# Side-chain changes in a minibinder against RelE

The target is the mRNA-degrading endonuclease RelE from Bacteroidota.

Target sequence: MSFEIFTIPPFDKQLKALSKMYSSIKRDYDELLTELETDPLIGVAIGNQCRKLRMKISSKNKGKSGGGRVIAYVAISKNSVYLLAIYDKSEKETVSEKEISALLKFIED

Starting minibinder sequence: MILSSKEFEEFLRKNAPEMLEEIKRLAKEASIVQFFEFRLKDGREVFVVARFEDGKLRFYTAYIEEQ

Here is the predicted structure of the unmutated complex.
Amino acid sequence: MSFEIFTIPPFDKQLKALSKMYSSIKRDYDELLTELETDPLIGVAIGNQCRKLRMKISSKNKGKSGGGRVIAYVAISKNSVYLLAIYDKSEKETVSEKEISALLKFIED
Amino acid sequence: MILSSKEFEEFLRKNAPEMLEEIKRLAKEASIVQFFEFRLKDGREVFVVARFEDGKLRFYTAYIEEQ
């Protein structure tokens, strides 16, 4: 079973920014994509069919710091996953419900 | 707006065929996703994340700048 993975413009900008900040992002994102293709329900449910996923940031190796976080919308009935946001946990604790609602508008045509 | 992998490949075939061939060549030789950033002839920026899987090119991220 394979799921189609989509991204939205805010996610894409965040991913590009992270890749300029951390040299491992291609490798770390590749591993996340592979995990998602195997199991689109990884992470923790946070409502609105959204899940919060962890992504390691392997080149980040200084004292106490979390890895990255990804917000995903999972449409099981459509075999689709939409990646909404990706961020460094040390820069951002979480994504508000208001932010998630705004992000979801990118996939409601 | 949001394009499937197949729709984005077709977009590149029409709008940047040389870049599509370069992406295929580079992704085919890589073991992990590859990131590409380039500009279309009309000036719009494009950011692409692609991986070659099971003999097929797959796009995971396909951002095209809006005018």

All structures and binding effects described here are computed predictions, not experimental measurements.

## 1. Arg51Lys

With Arg51Lys, predicted binding is about the same as for the baseline, initially the starting design. Arg51, on the binder's second strand, forms salt bridges with target Asp30 and Glu37 and hydrogen bonds to Thr34 and the Asp30 backbone. Lysine keeps only the Asp30 salt bridge, which suggests that a positive charge here matters more than arginine's wider network. The change is not retained.

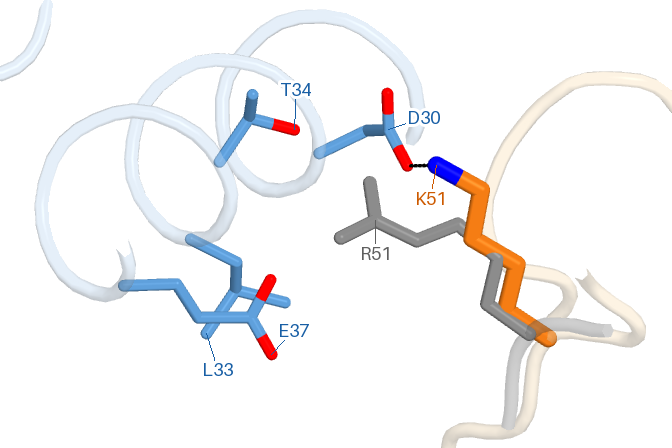
Arg51Lys near target Asp30, Thr34 and Glu37, with the old side chain in gray, the new one in orange and target residues in blue. Each close-up shows one of several predicted models, with close polar atoms joined by dashes; the text goes by what most predictions agree on, which may be fewer bonds.

## 2. Phe47Ile

With Phe47Ile in place, the target is predicted to be engaged less well than by the baseline. Phe47, also on the second strand, lies against Leu15 and Lys16 of a target helix. Isoleucine makes no stable contact, probably because its shorter, branched side chain cannot span the gap. Phe47 stays.

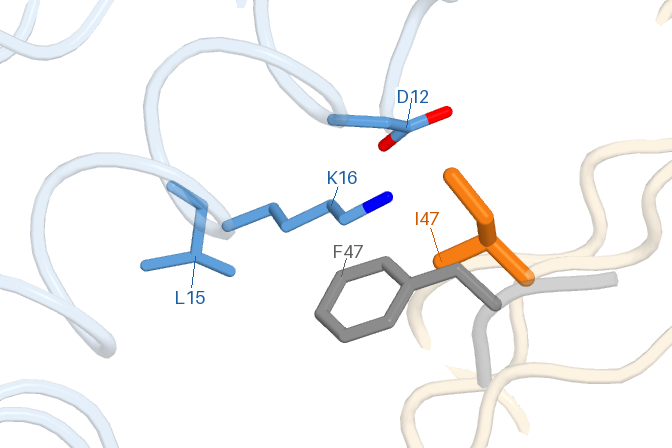
Phe47Ile beside target Asp12, Leu15 and Lys16.

## 3. Phe47Met

With Phe47Met, the modelled binder holds the target less firmly. Methionine does reach target Leu15 and Lys16, so reach alone seems insufficient. A flat, rigid ring may cover this surface better than a flexible chain, and phenylalanine is kept.

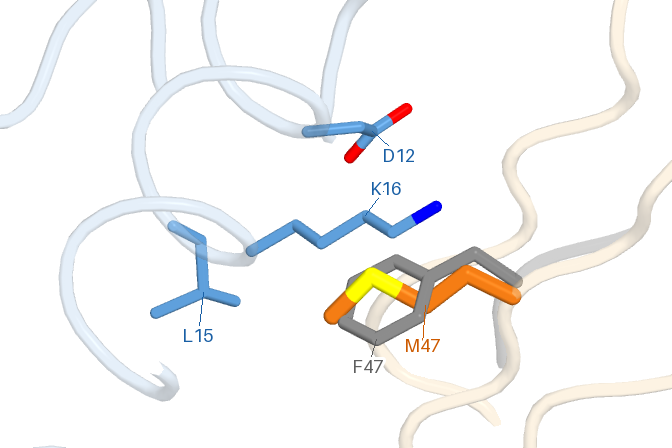
Phe47Met beside target Asp12, Leu15 and Lys16.

## 4. Phe35Tyr

Compared with the baseline, the computed effect of Phe35Tyr on binding is negative. On the binder's first strand, Phe35 nestles among target Leu15, Ser19, Ile25, Lys26 and Tyr29. Tyrosine loses touch with Ile25 and Tyr29, as though the added hydroxyl prevents the ring from settling into this largely nonpolar site. The change is dropped.

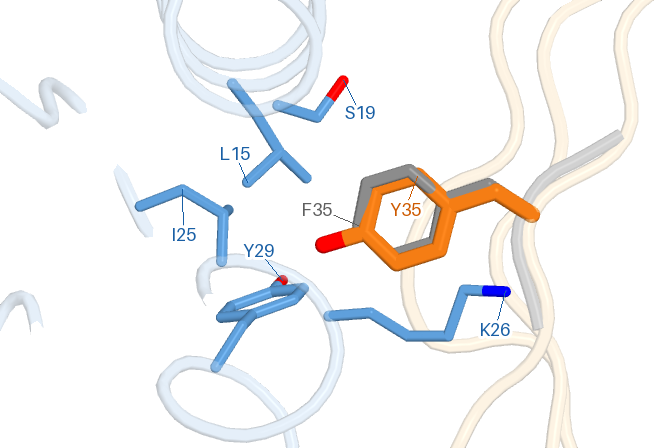
Phe35Tyr among target Leu15, Ser19, Ile25, Lys26 and Tyr29.

## 5. Val33Met

The binder bearing Val33Met is expected to engage the target less tightly than the baseline does. Val33 sits in a binder loop, touching target Lys26 and Asp30 and making a backbone hydrogen bond to Asp30. Methionine preserves that bond but trades Lys26 for Tyr29 and Leu33, while the binder's third strand loses contacts with target Phe3 and Ile5. The longer chain may disturb the neighboring fit, and valine remains.

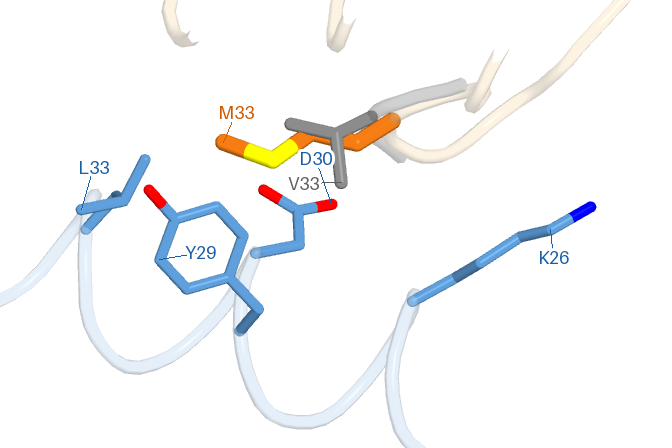
Val33Met near target Lys26, Tyr29, Asp30 and Leu33.

## 6. Phe47Ala/Thr61Trp

The Phe47Ala/Thr61Trp variant falls far below the baseline in predicted binding. It cannot be placed reliably on the target, so its contacts are unknown. Alanine removes the ring that covers target Leu15 and Lys16, while tryptophan adds bulk to the third strand where Thr61 meets target Asp12. Either could be responsible, and neither is kept.

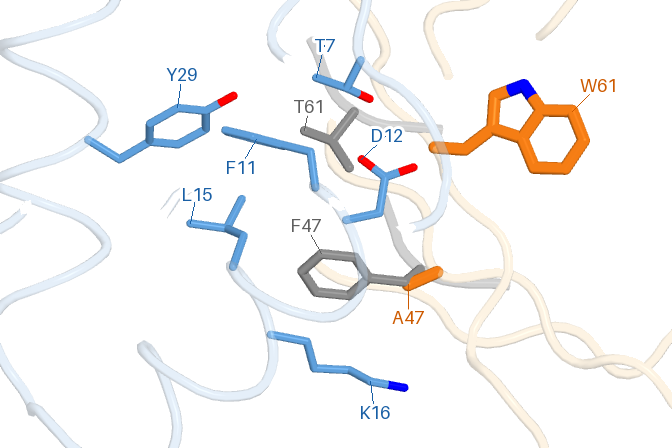
Phe47Ala/Thr61Trp laid onto the earlier design's pose, near target Thr7, Asp12, Leu15 and Lys16.

## 7. Val33Lys/Glu37Ile

With Val33Lys/Glu37Ile, predicted binding deteriorates sharply relative to the baseline, and no dependable complex emerges. Lysine brings a positive charge to a loop position next to target Lys26. Isoleucine removes the salt bridge between binder Glu37, on the first strand, and target Lys16. Both are plausible liabilities that this variant cannot separate, and both are discarded.

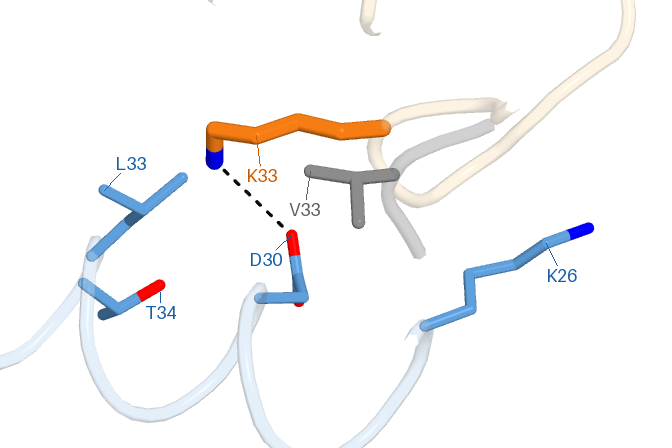
The Val33Lys change near target Lys26, Asp30, Leu33 and Thr34.

## 8. Phe47Lys

With Phe47Lys in place, the target is predicted to be engaged far less well than by the baseline. The binder's position becomes uncertain. A charged amine presumably suits neither the nonpolar Leu15 nor the positive Lys16 of the target, both of which accept the phenyl ring. The baseline stands.

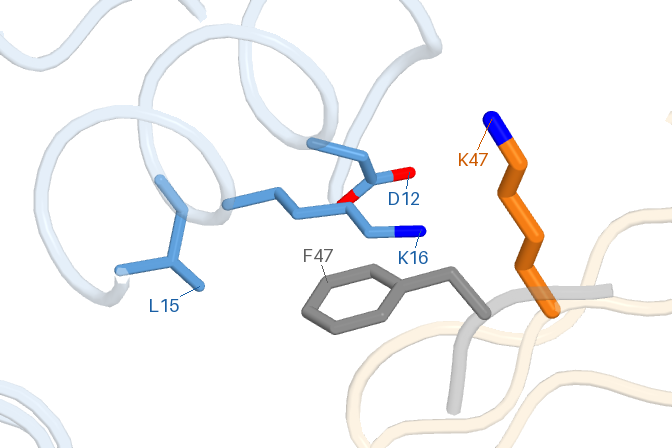
Phe47Lys beside target Asp12, Leu15 and Lys16.

## 9. Phe35Glu

With Phe35Glu, the binder is expected to hold the target much less firmly, and it has no well-defined binding mode. Glutamate removes the ring and would place a carboxylate near target Leu15, Ile25 and Tyr29, where shedding water is likely to be costly. As with tyrosine, added polarity appears unwelcome, so Phe35 is kept.

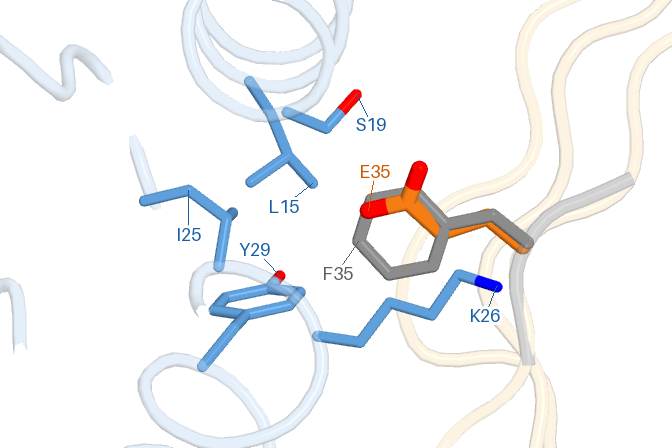
Phe35Glu laid onto the earlier design's pose, among target Leu15, Ser19, Ile25, Lys26 and Tyr29.

## 10. Glu53Lys

Against the baseline, the computed effect of Glu53Lys on binding is positive. Glu53, on the binder's second strand, lies close to the similarly charged Glu37 of the target. Lysine only grazes target Thr34 and forms no salt bridge, so the gain probably comes from relieving repulsion near an acidic surface. This variant becomes the baseline.

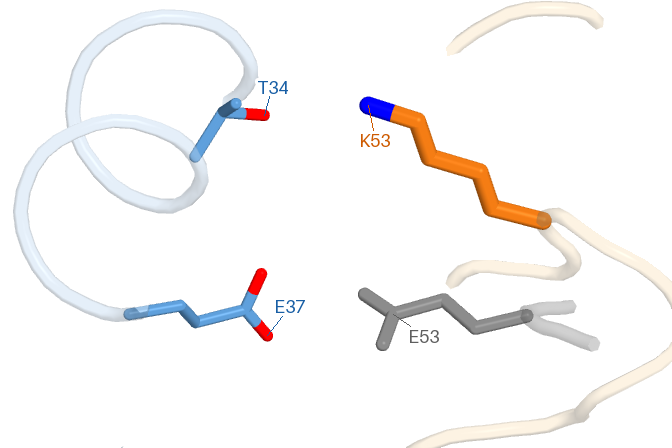
Glu53Lys near target Thr34 and Glu37.

## 11. Tyr63Leu

The binder bearing Tyr63Leu is predicted to engage the target less tightly than the new baseline does. Tyr63, on the third strand, rests against target Pro9, whereas leucine also reaches Asp12 and Lys13. However, binder Phe47 loses contact with target Asp12 and Leu15, which may outweigh the local gain. The change is not adopted here.

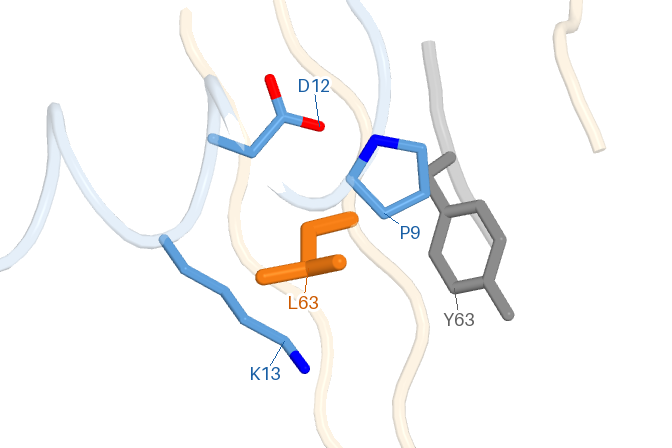
Tyr63Leu near target Pro9, Asp12 and Lys13, with the old binder laid onto the new pose.

## 12. Thr61Ala

The Thr61Ala variant outperforms the baseline in predicted binding. In that baseline, binder Thr61 only brushes target Thr7 and Asp12. Alanine sits against Asp12, while binder Phe35 gains contact with target Ile25 and binder Glu37 forms a salt bridge with target Lys20. A small side chain without a hydroxyl may let the sheet seat more closely. Ala61 joins Lys53 in the baseline.

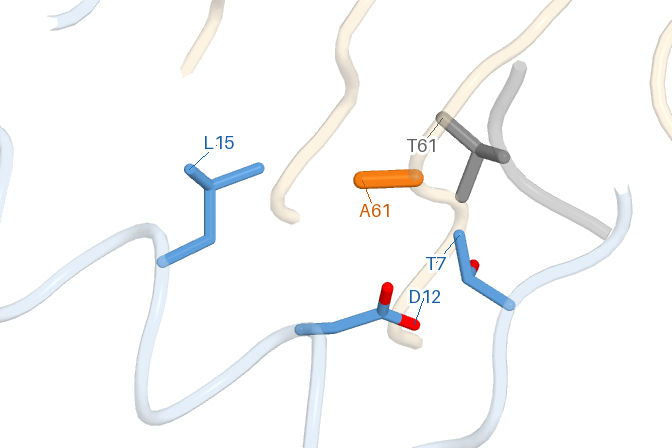
Thr61Ala near target Thr7, Asp12 and Leu15.

## 13. Ala61Ser

With Ala61Ser, predicted binding declines steeply from the baseline. Serine makes only glancing contact with target Thr7 and Asp12. Binder Glu37 and Glu45 lose their salt bridges to target Lys20 and Lys16, respectively. Since serine is smaller than threonine, the hydroxyl appears to be a problem apart from bulk. Alanine stays.

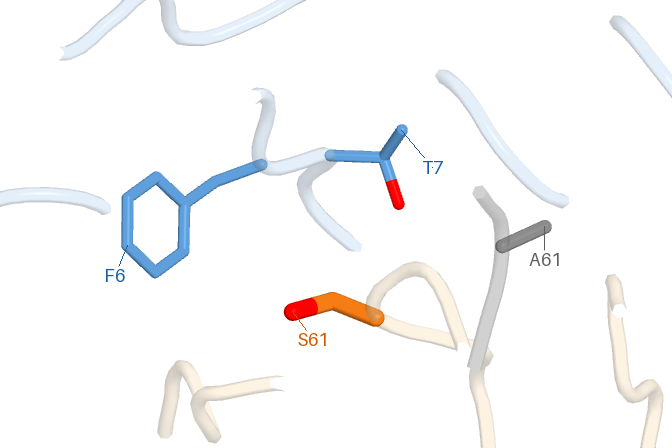
Ala61Ser near target Phe6 and Thr7, with the old binder laid onto the new pose.

## 14. Met1Leu

With Met1Leu in place, modelled engagement of the target is far poorer than for the baseline. Neither residue, at the binder's N-terminus, makes a lasting target contact. The salt bridge from binder Glu45 to target Lys16 disappears, but the contacts do not explain so large an effect. Met1 is retained.

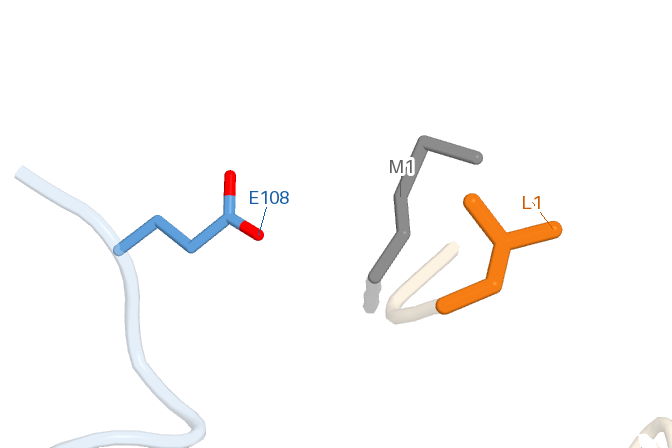
Met1Leu shown with target Glu108.

## 15. Leu3Tyr/Tyr63Leu

With Leu3Tyr/Tyr63Leu, the binder is predicted to hold the target more firmly. In the binder's N-terminal loop, Tyr3 skims target Phe6 as leucine does. Leu63 meets target Pro9, Asp12 and Lys13, as Tyr63 does in this baseline. Binder Glu65 gains a salt bridge with target Lys13, while that from binder Glu45 to target Lys16 is lost.

Tyr63Leu alone is unfavorable in variant 11, but that background lacks Ala61, so the gain cannot be assigned to either change. Both enter the baseline.

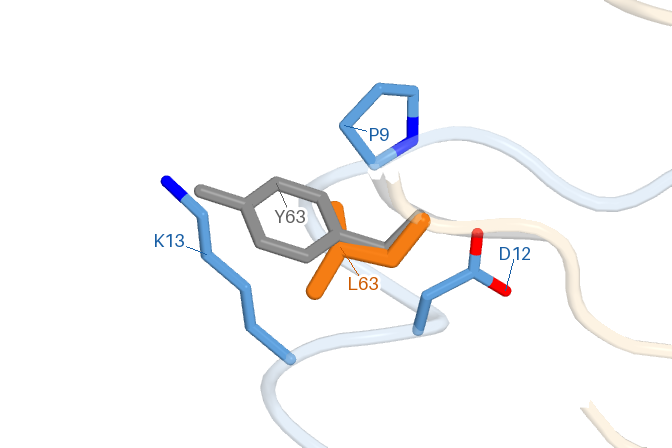
The Tyr63Leu change near target Pro9, Asp12 and Lys13.

## 16. Ile2Phe

Compared with the baseline, the computed effect of Ile2Phe on binding is roughly neutral. Both side chains extend from the binder's N-terminal loop to target Phe6, Ile8, Tyr82 and Ile107. This hydrophobic patch seems to accept either a branched or an aromatic partner, and Ile2 is left in place.

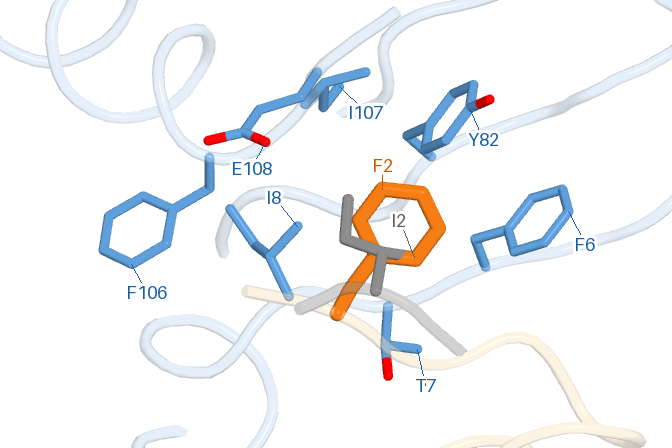
Ile2Phe near target Phe6, Ile8, Tyr82 and Ile107.

## 17. Ala61Ser

The binder bearing Ala61Ser, now alongside Tyr3 and Leu63, is expected to engage the target far less tightly than the baseline does. Serine here forms a hydrogen bond to target Asp12. Yet the flanking backbone hydrogen bonds, from binder Tyr60 to target Tyr29 and binder Ala62 to target Asp12, are lost. The hydroxyl seems to cost more than its bond returns, and the change is again discarded.

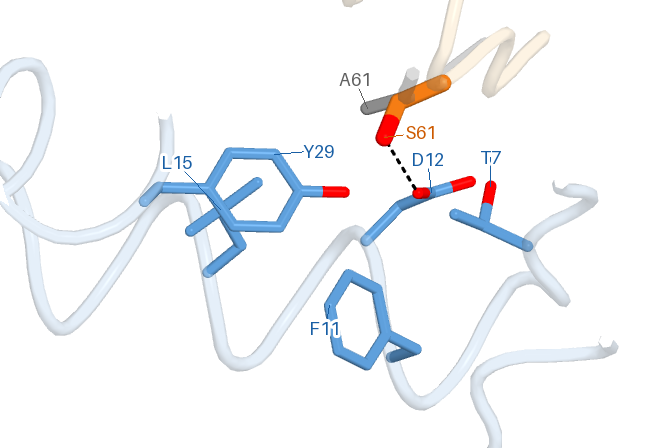
Ala61Ser near target Thr7, Asp12, Leu15 and Tyr29.

## 18. Tyr60Phe/Ala61Ser

The Tyr60Phe/Ala61Ser variant greatly underperforms the baseline in predicted binding. On the third strand, phenylalanine keeps the contacts of Tyr60 with target Ile5 and Leu33, but loses Tyr29 and the hydrogen bond to target Glu37. New hydrogen bonds, from the Phe60 backbone to target Thr7 and from Ser61 to Thr7 and Asp12, do not compensate. Ala61Ser alone is already strongly unfavorable, so the effect of Tyr60Phe is unresolved. Neither is kept.

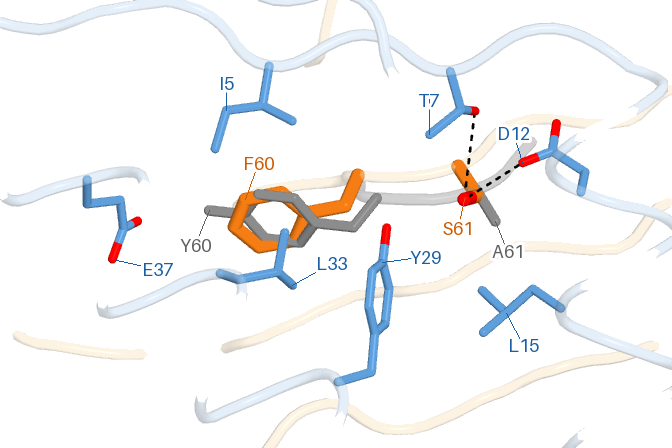
Tyr60Phe/Ala61Ser near target Ile5, Thr7, Asp12, Tyr29, Leu33 and Glu37.

## The final design and the target's preferences

The best design overall is variant 15, which carries Leu3Tyr/Glu53Lys/Thr61Ala/Tyr63Leu. Its predicted binding is far better than that of the starting design, and its interface is modelled with confidence.

Final sequence: MIYSSKEFEEFLRKNAPEMLEEIKRLAKEASIVQFFEFRLKDGREVFVVARFKDGKLRFYAALIEEQ

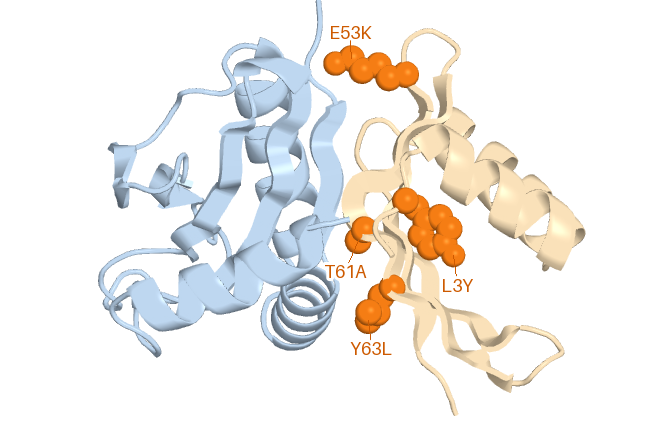
The final complex, with the target in pale blue, the binder in pale orange and the side chains that differ from the start as orange spheres.

The predictions favor a nonpolar core, with phenylalanine at binder positions 35 and 47 around target Leu15, compact valine at 33 and alanine at 61 against target Asp12. Binder Tyr60 covers target Ile5, Tyr29 and Leu33, although it is never varied alone. Either isoleucine or phenylalanine at binder position 2 suits the patch around target Phe6, and leucine at 63 is supported only together with Tyr3 and Ala61.

Around this core, the predictions favor complementary charge. Arginine or lysine at binder position 51 and lysine at 53 suit the acidic surface of target Asp30 and Glu37. Binder Glu37 pairs with target Lys16 and Lys20, and binder Glu65 with target Lys13, though neither is tested in isolation.

The models argue against polar groups at binder position 35, aliphatic or charged replacements for Phe47, a long side chain at 33, an acid at 53 and leucine at 1. They also consistently disfavor a hydroxyl at 61, even when it makes new hydrogen bonds.